# Nanobody substitutions at a polyketide cyclase interface

The target is a bacterial protein annotated as polyketide cyclase / dehydrase and lipid transport.

Target sequence: MKRFDVKGVELQVDMKRAFAYIADPTNLPQWTSAFASVTKSGAVLRTPNGEVEIGLSVPSSEEQGTIDWIMTFPDGSVASAFSRLVPIDSKSCVFTFVLTLPPVPLEQLEGALEAQAQTLTEELNKLKELLEHEA

Starting nanobody, numbered sequentially rather than by an antibody scheme: QLQLVESGGGLVQAGGSLRLSCTASGSTALGGWFRQGPGKEREFVAVINLISGNTYYVDSVKGRFTISRDNAKNTLYLQMNSLKSEDTAVYYCAAGLFVYRGYDYWGKGTRVTVSS

Structure prediction before any mutation:
């Protein structure tokens, strides 16, 4: 079973523009499937029958191109995701995203990473469409 | 505490079909099926992201099993077609409240026996 996955997408926009859009968490509902809205204190996630408020912190560094995603759930548990923008040239960059497993027994996580990776691929393609249509 | 209750297990002849159901006591964002055959470790069967609709299956059941949902009823299904004796197992439902955390809850299982 895979213990991690890495997804990436090439963006035909300059690094500065890509970073400004992605690092702004108010844009999450535009390109992600699970975020319904973002508030001052966190975010609201969709569920099939409603919405759940979570804590969200997005520590980032434009100099390093890093954007981290820290979610705090109502029971106090935390999930993290890690991403980075890397310039290719003055008009394009690569956005990468690392998915890791939560700290639970691996046999209880099988399939979940694969379903999340498929969803992330769709989300990254949506992000690419949004950013490139504005360029 | 979220509760998961499986049903629909039973005795079926090889080549036959069964549909398993799993009803959750509340809303979930990730749903899955696992199974444990005699003398074997529990193994993954299928998963669905209940928000995006994306699914994933273990290779041995692809084309024969279909995971699906009725979100209004908080219910997952596993349609099992073209059953084989090696599908004999206790089938367990698993669920997660958030897609980003994996499975948080497990049912007690329902037995499926495939006879030749």
């Amino acid at each position: 079973m895979k213990r991690f996955d890495v997804k990436g997408v090439e963006l035909q926009v300059d690094m500065k523009r890509a970073f400004a859009y992605i690092a702004d968490p108010t844009n999450l509902p535009q390109w992600t499937s699970a975020f319904a809205s973002v508030t001052k204190s966190g975010a609201v996630l969709r569920t099939p029958n409603g919405e759940v408020e979570i804590g969200l912190s997005v520590p980032s560094s434009e100099e390093q191109g890093t954007i981290d995603w820290i979610m705090t759930f109502p029971d106090g548990s935390v999930a993290s995701a890690f991403s980075r923008l890397v310039p290719i040239d003055s008009k394009s960059c690569v956005f990468t995203f690392v998915l890791t497993l939560p700290p639970v027994p691996l046999e209880q996580l099988e399939g979940a990473l694969e379903a999340q990776a498929q969803t992330l691929t769709e989300e990254l393609n949506k992000l690419k469409e949004l950013l490139e249509h504005e360029a | 505490q979220l509760q998961l209750v499986e049903s629909g297990g039973g005795l079926v002849q090889a080549g036959g079909s069964l549909r398993l159901s799993c009803t959750a006591s509340g809303s979930t964002a990730l749903g899955g099926w696992f199974r444990q055959g005699p003398g074997k470790e529990r193994e993954f069967v299928a998963v669905i992201n209940l928000i995006s609709g994306n699914t994933y299956y273990v290779d041995s059941v692809k084309g024969r099993f279909t995971i699906s949902r009725d979100n209004a009823k908080n219910t997952l299904y596993l349609q099992m077609n073209s059953l084989k004796s090696e599908d004999t197992a206790v089938y367990y439902c698993a669920a997660g409240l958030f897609v980003y955390r994996g499975y948080d809850y497990w049912g007690k299982g329902t037995r499926v026996t495939v006879s030749s």

All structures and binding outcomes here are computed predictions, not measurements.

## The binder's loops and neighbouring framework

Step 1. With V47M + V99S in the starting binder, is predicted binding stronger or weaker?

Result: Much weaker. Binder V47, just before CDR2, rests against target G111, while V99 in CDR3 hydrogen-bonds through its backbone to target Q116. The variant has no reliable placement on the target. Methionine may crowd the close approach to glycine, or serine may loosen CDR3. The starting binder remains the working design, on which each step builds until a variant improves on it.

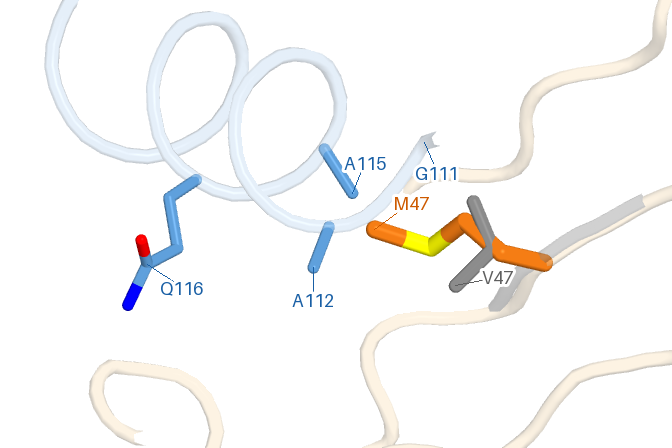
V47M, overlaid on the earlier pose near target G111 and A115, with the old side chain gray, the new one orange and target residues blue. In every panel, a dashed line is a polar contact in that particular model; the description keeps to bonds found in a majority of the models.

Step 2. Is a colleague right that S52D + Y56P + Y100K is predicted to bind more poorly than the working design?

Result: Yes, far more poorly. Binder S52 hydrogen-bonds to target T119, Y56 lies against target E114, and Y100 sits among target A34, F35, L45 and M71. No dependable complex emerges after the change. Lysine would put a charge in a hydrophobic patch and proline could distort the strand after CDR2, but their effects cannot be separated.

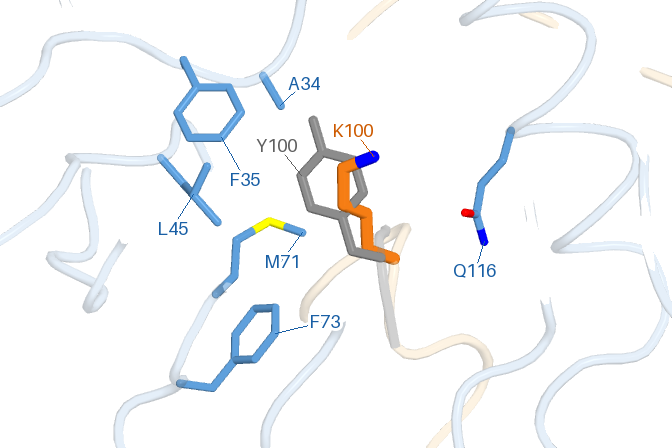
Y100K beside target A34, F35, L45 and M71.

Step 3. Does N49S + Y103I improve the binder's predicted affinity?

Result: No, it drops sharply. Binder N49 in CDR2 hydrogen-bonds to target T119. Binder Y103 in CDR3 touches target Q108, L109 and A112 and hydrogen-bonds to the backbone of E110. The variant's position is uncertain, but serine may be too short, and isoleucine offers neither a ring nor a hydroxyl.

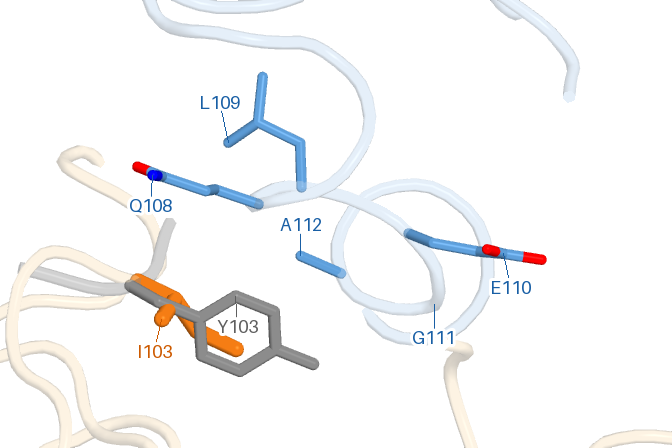
Y103I, overlaid on the earlier pose near target Q108, L109 and E110.

Step 4. Which word fits the modelled binding of S27R + V47I: stronger or weaker?

Result: Weaker, by a wide margin. Binder S27 in CDR1 hydrogen-bonds to target T47, and binder V47 meets target G111. Both replacements are larger, so crowding is plausible, though there is no trustworthy pose to confirm it.

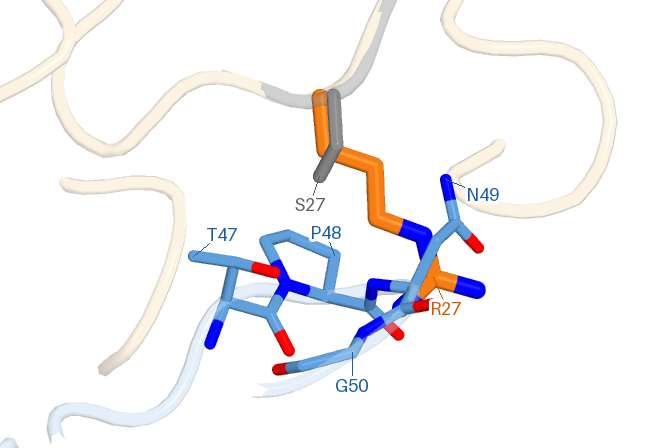
S27R, overlaid on the earlier pose near target T47, P48 and N49.

Step 5. Is it true that S27N + I51W is expected to bind less well than the working design?

Result: Yes, much less well. Binder I51 in CDR2 nestles among target S33, R46, T47 and P48, and binder S27 bonds to the same T47. The variant cannot be placed with confidence. Tryptophan may be too bulky here, and asparagine may disturb the neighbouring hydrogen bond.

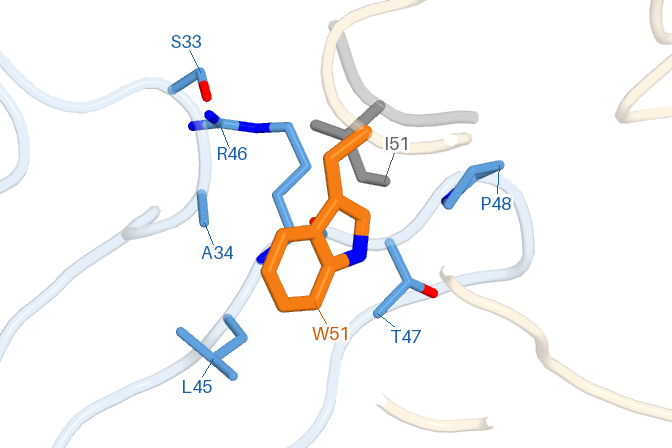
I51W among target S33, R46, T47 and P48.

Step 6. Does computed affinity rise with L30Y + Y100W + Y103F?

Result: No, it falls steeply. Binder L30 only grazes target A112, whereas Y100 occupies the hydrophobic patch and Y103 bonds to the backbone of target E110. No convincing arrangement is found for the variant. The added bulk at 30 and 100, or the missing hydroxyl at 103, could be responsible.

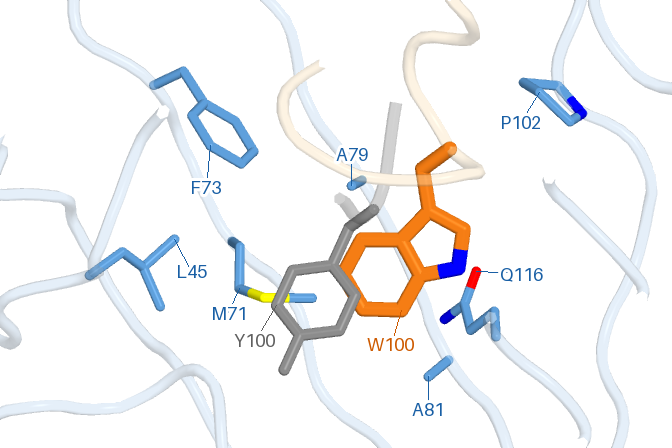
Y100W near target L45, M71 and F73.

Step 7. Is binding predicted to be stronger or weaker with N54G + Y103D?

Result: Far weaker. Binder N54 in CDR2 touches Q118 on a target helix and hydrogen-bonds to its T119 and E122. Glycine removes that side chain, while aspartate at 103 trades a ring for a negative charge near target E110. Either could hurt, and the variant has no reliable pose.

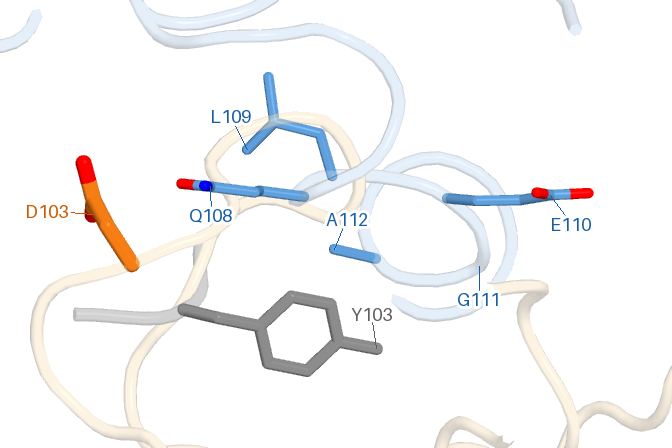
Y103D, overlaid on the earlier pose near target Q108, E110 and A112.

## The target's helix and hydrophobic patch

Step 8. A colleague expects T28I + N54S + Y100F to weaken binding. Does the prediction agree?

Result: No, predicted binding is comparable. Binder residue 28 brushes target P48 before and after. Binder S54 keeps the hydrogen bonds to target T119 and E122 but loses the packing on Q118. Binder F100 keeps target L45 and M71 and exchanges A34 and F35 for F73, suggesting that the hydroxyl is dispensable. The working design is unchanged.

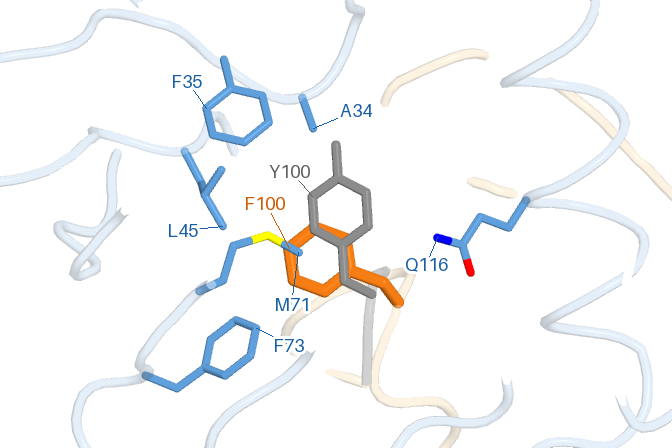
Y100F beside target L45, M71 and F73.

Step 9. Can you tell whether T28I + N49D improves predicted affinity?

Result: Yes, it improves greatly. Binder D49 keeps the hydrogen bond to target T119, I28 lightly touches target T47 as well as P48, and binder L50 gains packing on that proline. A carboxylate may accept the threonine's hydrogen bond more strongly than an amide does. Still, these small changes do not fully explain the gain, and neither substitution is tested alone. Both enter the working design.

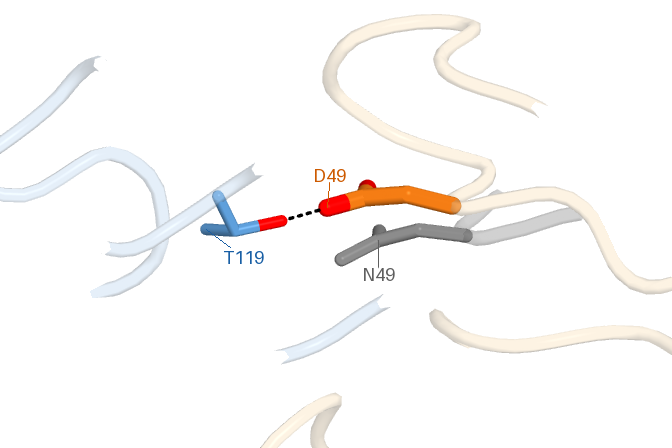
Binder N49D beside target T119.

Step 10. Is it true that S27D + R101H binds more poorly in the prediction?

Result: No, it is about equal. Binder D27 hydrogen-bonds to target T47 and N49, where serine in the working design simply rests on T47. Binder H101 keeps a hydrogen bond to target S77 but loses arginine's salt bridge to D75 and its packing on F73. Gains and losses may cancel. Neither substitution is kept.

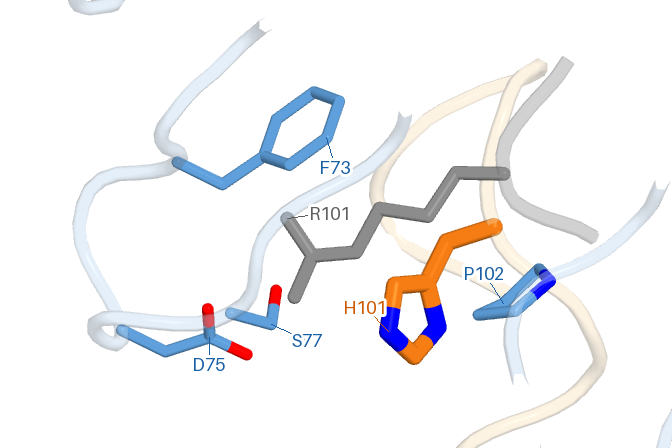
R101H near target F73, D75 and S77.

Step 11. Does N54S + Y100F + R101L raise the modelled affinity?

Result: Yes, it rises. Binder S54 contacts target A115 and hydrogen-bonds to T119, replacing asparagine's contacts with Q118 and E122. Binder Y100, by now modelled against target L99, Q116, L120 and E123, gives way to a phenylalanine among target A34, L45, M71 and F73. Binder L101 lies on target F73 and S77 and gives up the salt bridge.

Nonpolar side chains plausibly suit this patch. The first two substitutions also appear in the neutral step 8, but the background differs, so leucine cannot take sole credit. All three join the working design.

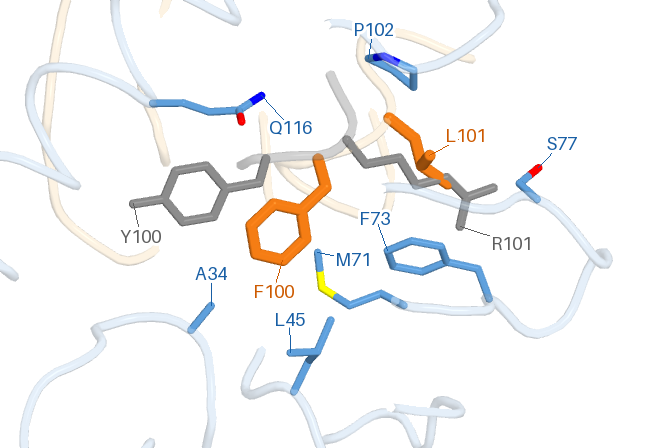
Y100F + R101L against target A34, L45, M71, F73 and S77.

## CDR2 and its flanks along the helix

Step 12. Stronger or weaker: what is the predicted binding of S54L + T55Y?

Result: Much weaker. Binder L54 touches target Q118, T119 and E122 but loses serine's hydrogen bonds to T119. Binder residue 55 keeps its backbone bond to target Q118, and the new ring adds no contact. Hydrophobic bulk seems a poor exchange for hydrogen bonding on this polar stretch.

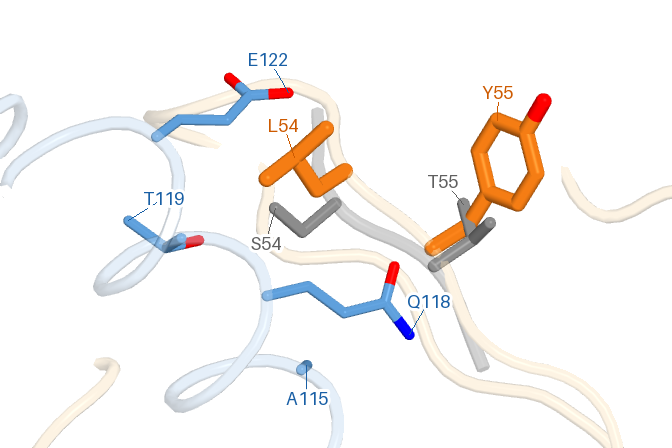
S54L + T55Y beside target Q118, T119 and E122.

Step 13. Would you agree that V47I + S54T is expected to bind more poorly than the working design?

Result: Yes, far more poorly. Binder V47 sits on target G111, and S54 fits against target A115 and T119. Each substitution adds just one carbon, yet the variant finds no credible placement. The fit may be tight at either site. V47I also accompanies the large loss in step 4, but is not tested alone.

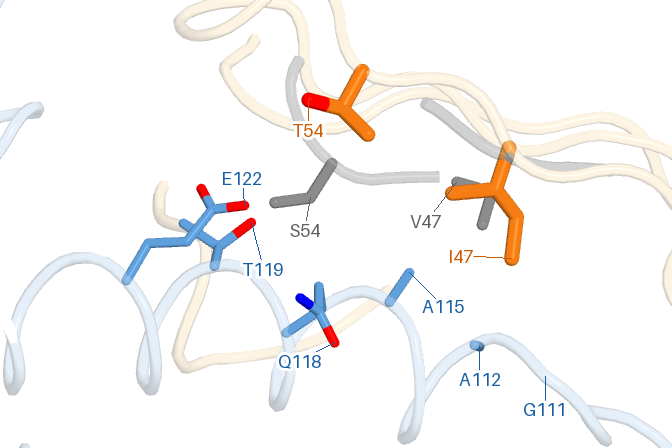
V47I + S54T near target G111, A115 and T119.

Step 14. Is computed affinity improved by D49N + L97R + V99A?

Result: No, it drops. Binder residue 49 loses its hydrogen bond to target T119, and residue 99 its backbone bond to target Q116, leaving only glancing contacts. Binder R97 forms a salt bridge with target D75 where leucine has no steady partner, but this apparently does not make up for the looser hold on the helix.

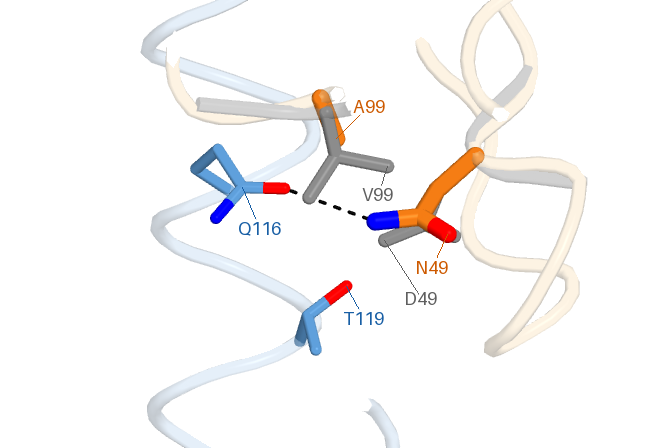
D49N + V99A beside target Q116 and T119.

## Around the rim of the interface

Step 15. Does I28P + Y56N make modelled binding stronger or weaker?

Result: Weaker. Binder residue 28 still skims target P48, and residue 56 still meets target E114, so the contacts do not explain the loss. Asparagine may offer less packing surface than a ring, or proline may constrain CDR1 unfavorably.

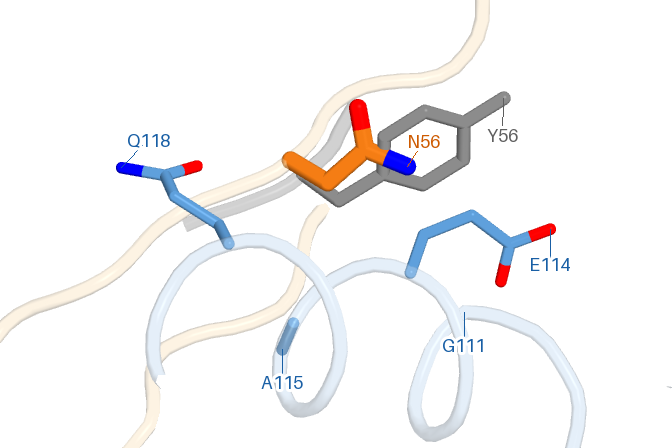
Y56N near target E114, A115 and Q118.

Step 16. A colleague thinks S27N + A29W + Y103N lowers predicted affinity. Is that so?

Result: Yes, and by a lot. Binder S27 hydrogen-bonds to target T47 and the backbone of N49, A29 just reaches target P48, and Y103 holds target Q108 and E110. The variant's placement is unreliable. Tryptophan may crowd CDR1, and losing the tyrosine may release the target loop, although neither effect is isolated.

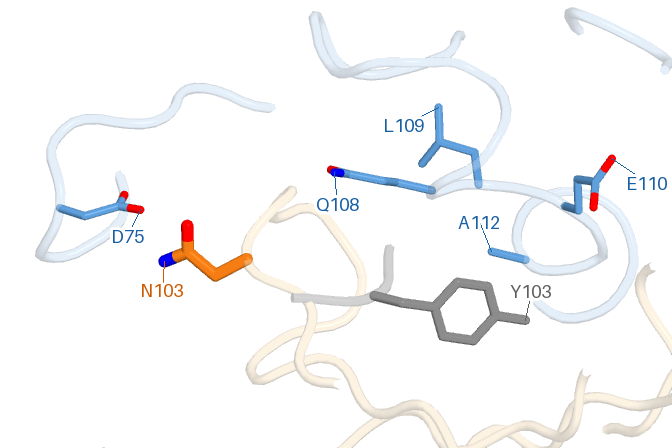
Y103N, overlaid on the earlier pose near target Q108, L109 and E110.

Step 17. Does S54D + L101F improve the expected affinity?

Result: No, it declines. Binder D54 still hydrogen-bonds to target T119 but brings a negative charge close to E122, and the bonds from binder D49 and V99 to the helix disappear. Binder F101 keeps target F73 and S77 while adding P102 and a backbone bond to Q108. Repulsion at the helix may outweigh these additions. The working design stays as it is.

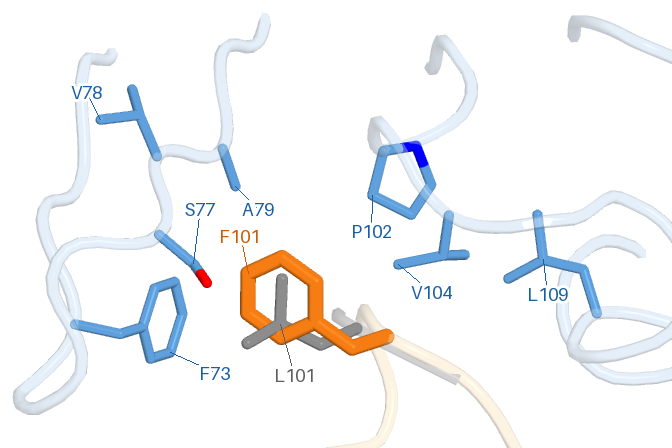
L101F near target F73, S77 and P102.

## The interface as a whole

The best design is the working design from step 11, carrying T28I + N49D + N54S + Y100F + R101L. It is predicted to bind far better than the starting nanobody, with a confidently modelled interface.

Its sequence: QLQLVESGGGLVQAGGSLRLSCTASGSIALGGWFRQGPGKEREFVAVIDLISGSTYYVDSVKGRFTISRDNAKNTLYLQMNSLKSEDTAVYYCAAGLFVFLGYDYWGKGTRVTVSS

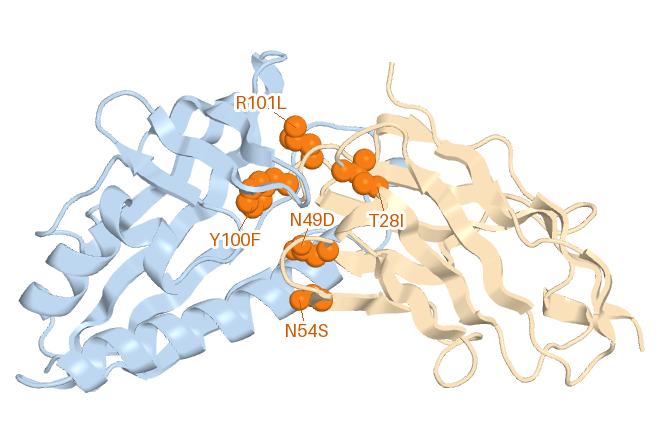
The whole final complex, with the target pale blue, the binder pale orange and side chains that differ from the start as orange spheres.

Against the target patch around L45, M71 and F73, the predictions favor a hydrophobic CDR3, with binder F98, F100 and L101. A salt bridge to target D75 appears optional. Along the target helix they favor short polar side chains, with binder D49, S52 and S54 all hydrogen-bonding to target T119, supported by backbone bonds from binder T55 and V99.

Around these sites, the predictions favor keeping a compact V47 against target G111, I51 against target P48, and tyrosines at 56 and 103 against target E114 and the Q108 to E110 stretch. Binder position 27 suits a small hydrogen-bonding residue, with serine retained and aspartate tolerated.

The changes to avoid are inferred from combined substitutions: extra bulk at binder 47 or 51, lysine or tryptophan at 100, leucine, threonine, glycine or aspartate at 54, and replacement of either Y56 or Y103.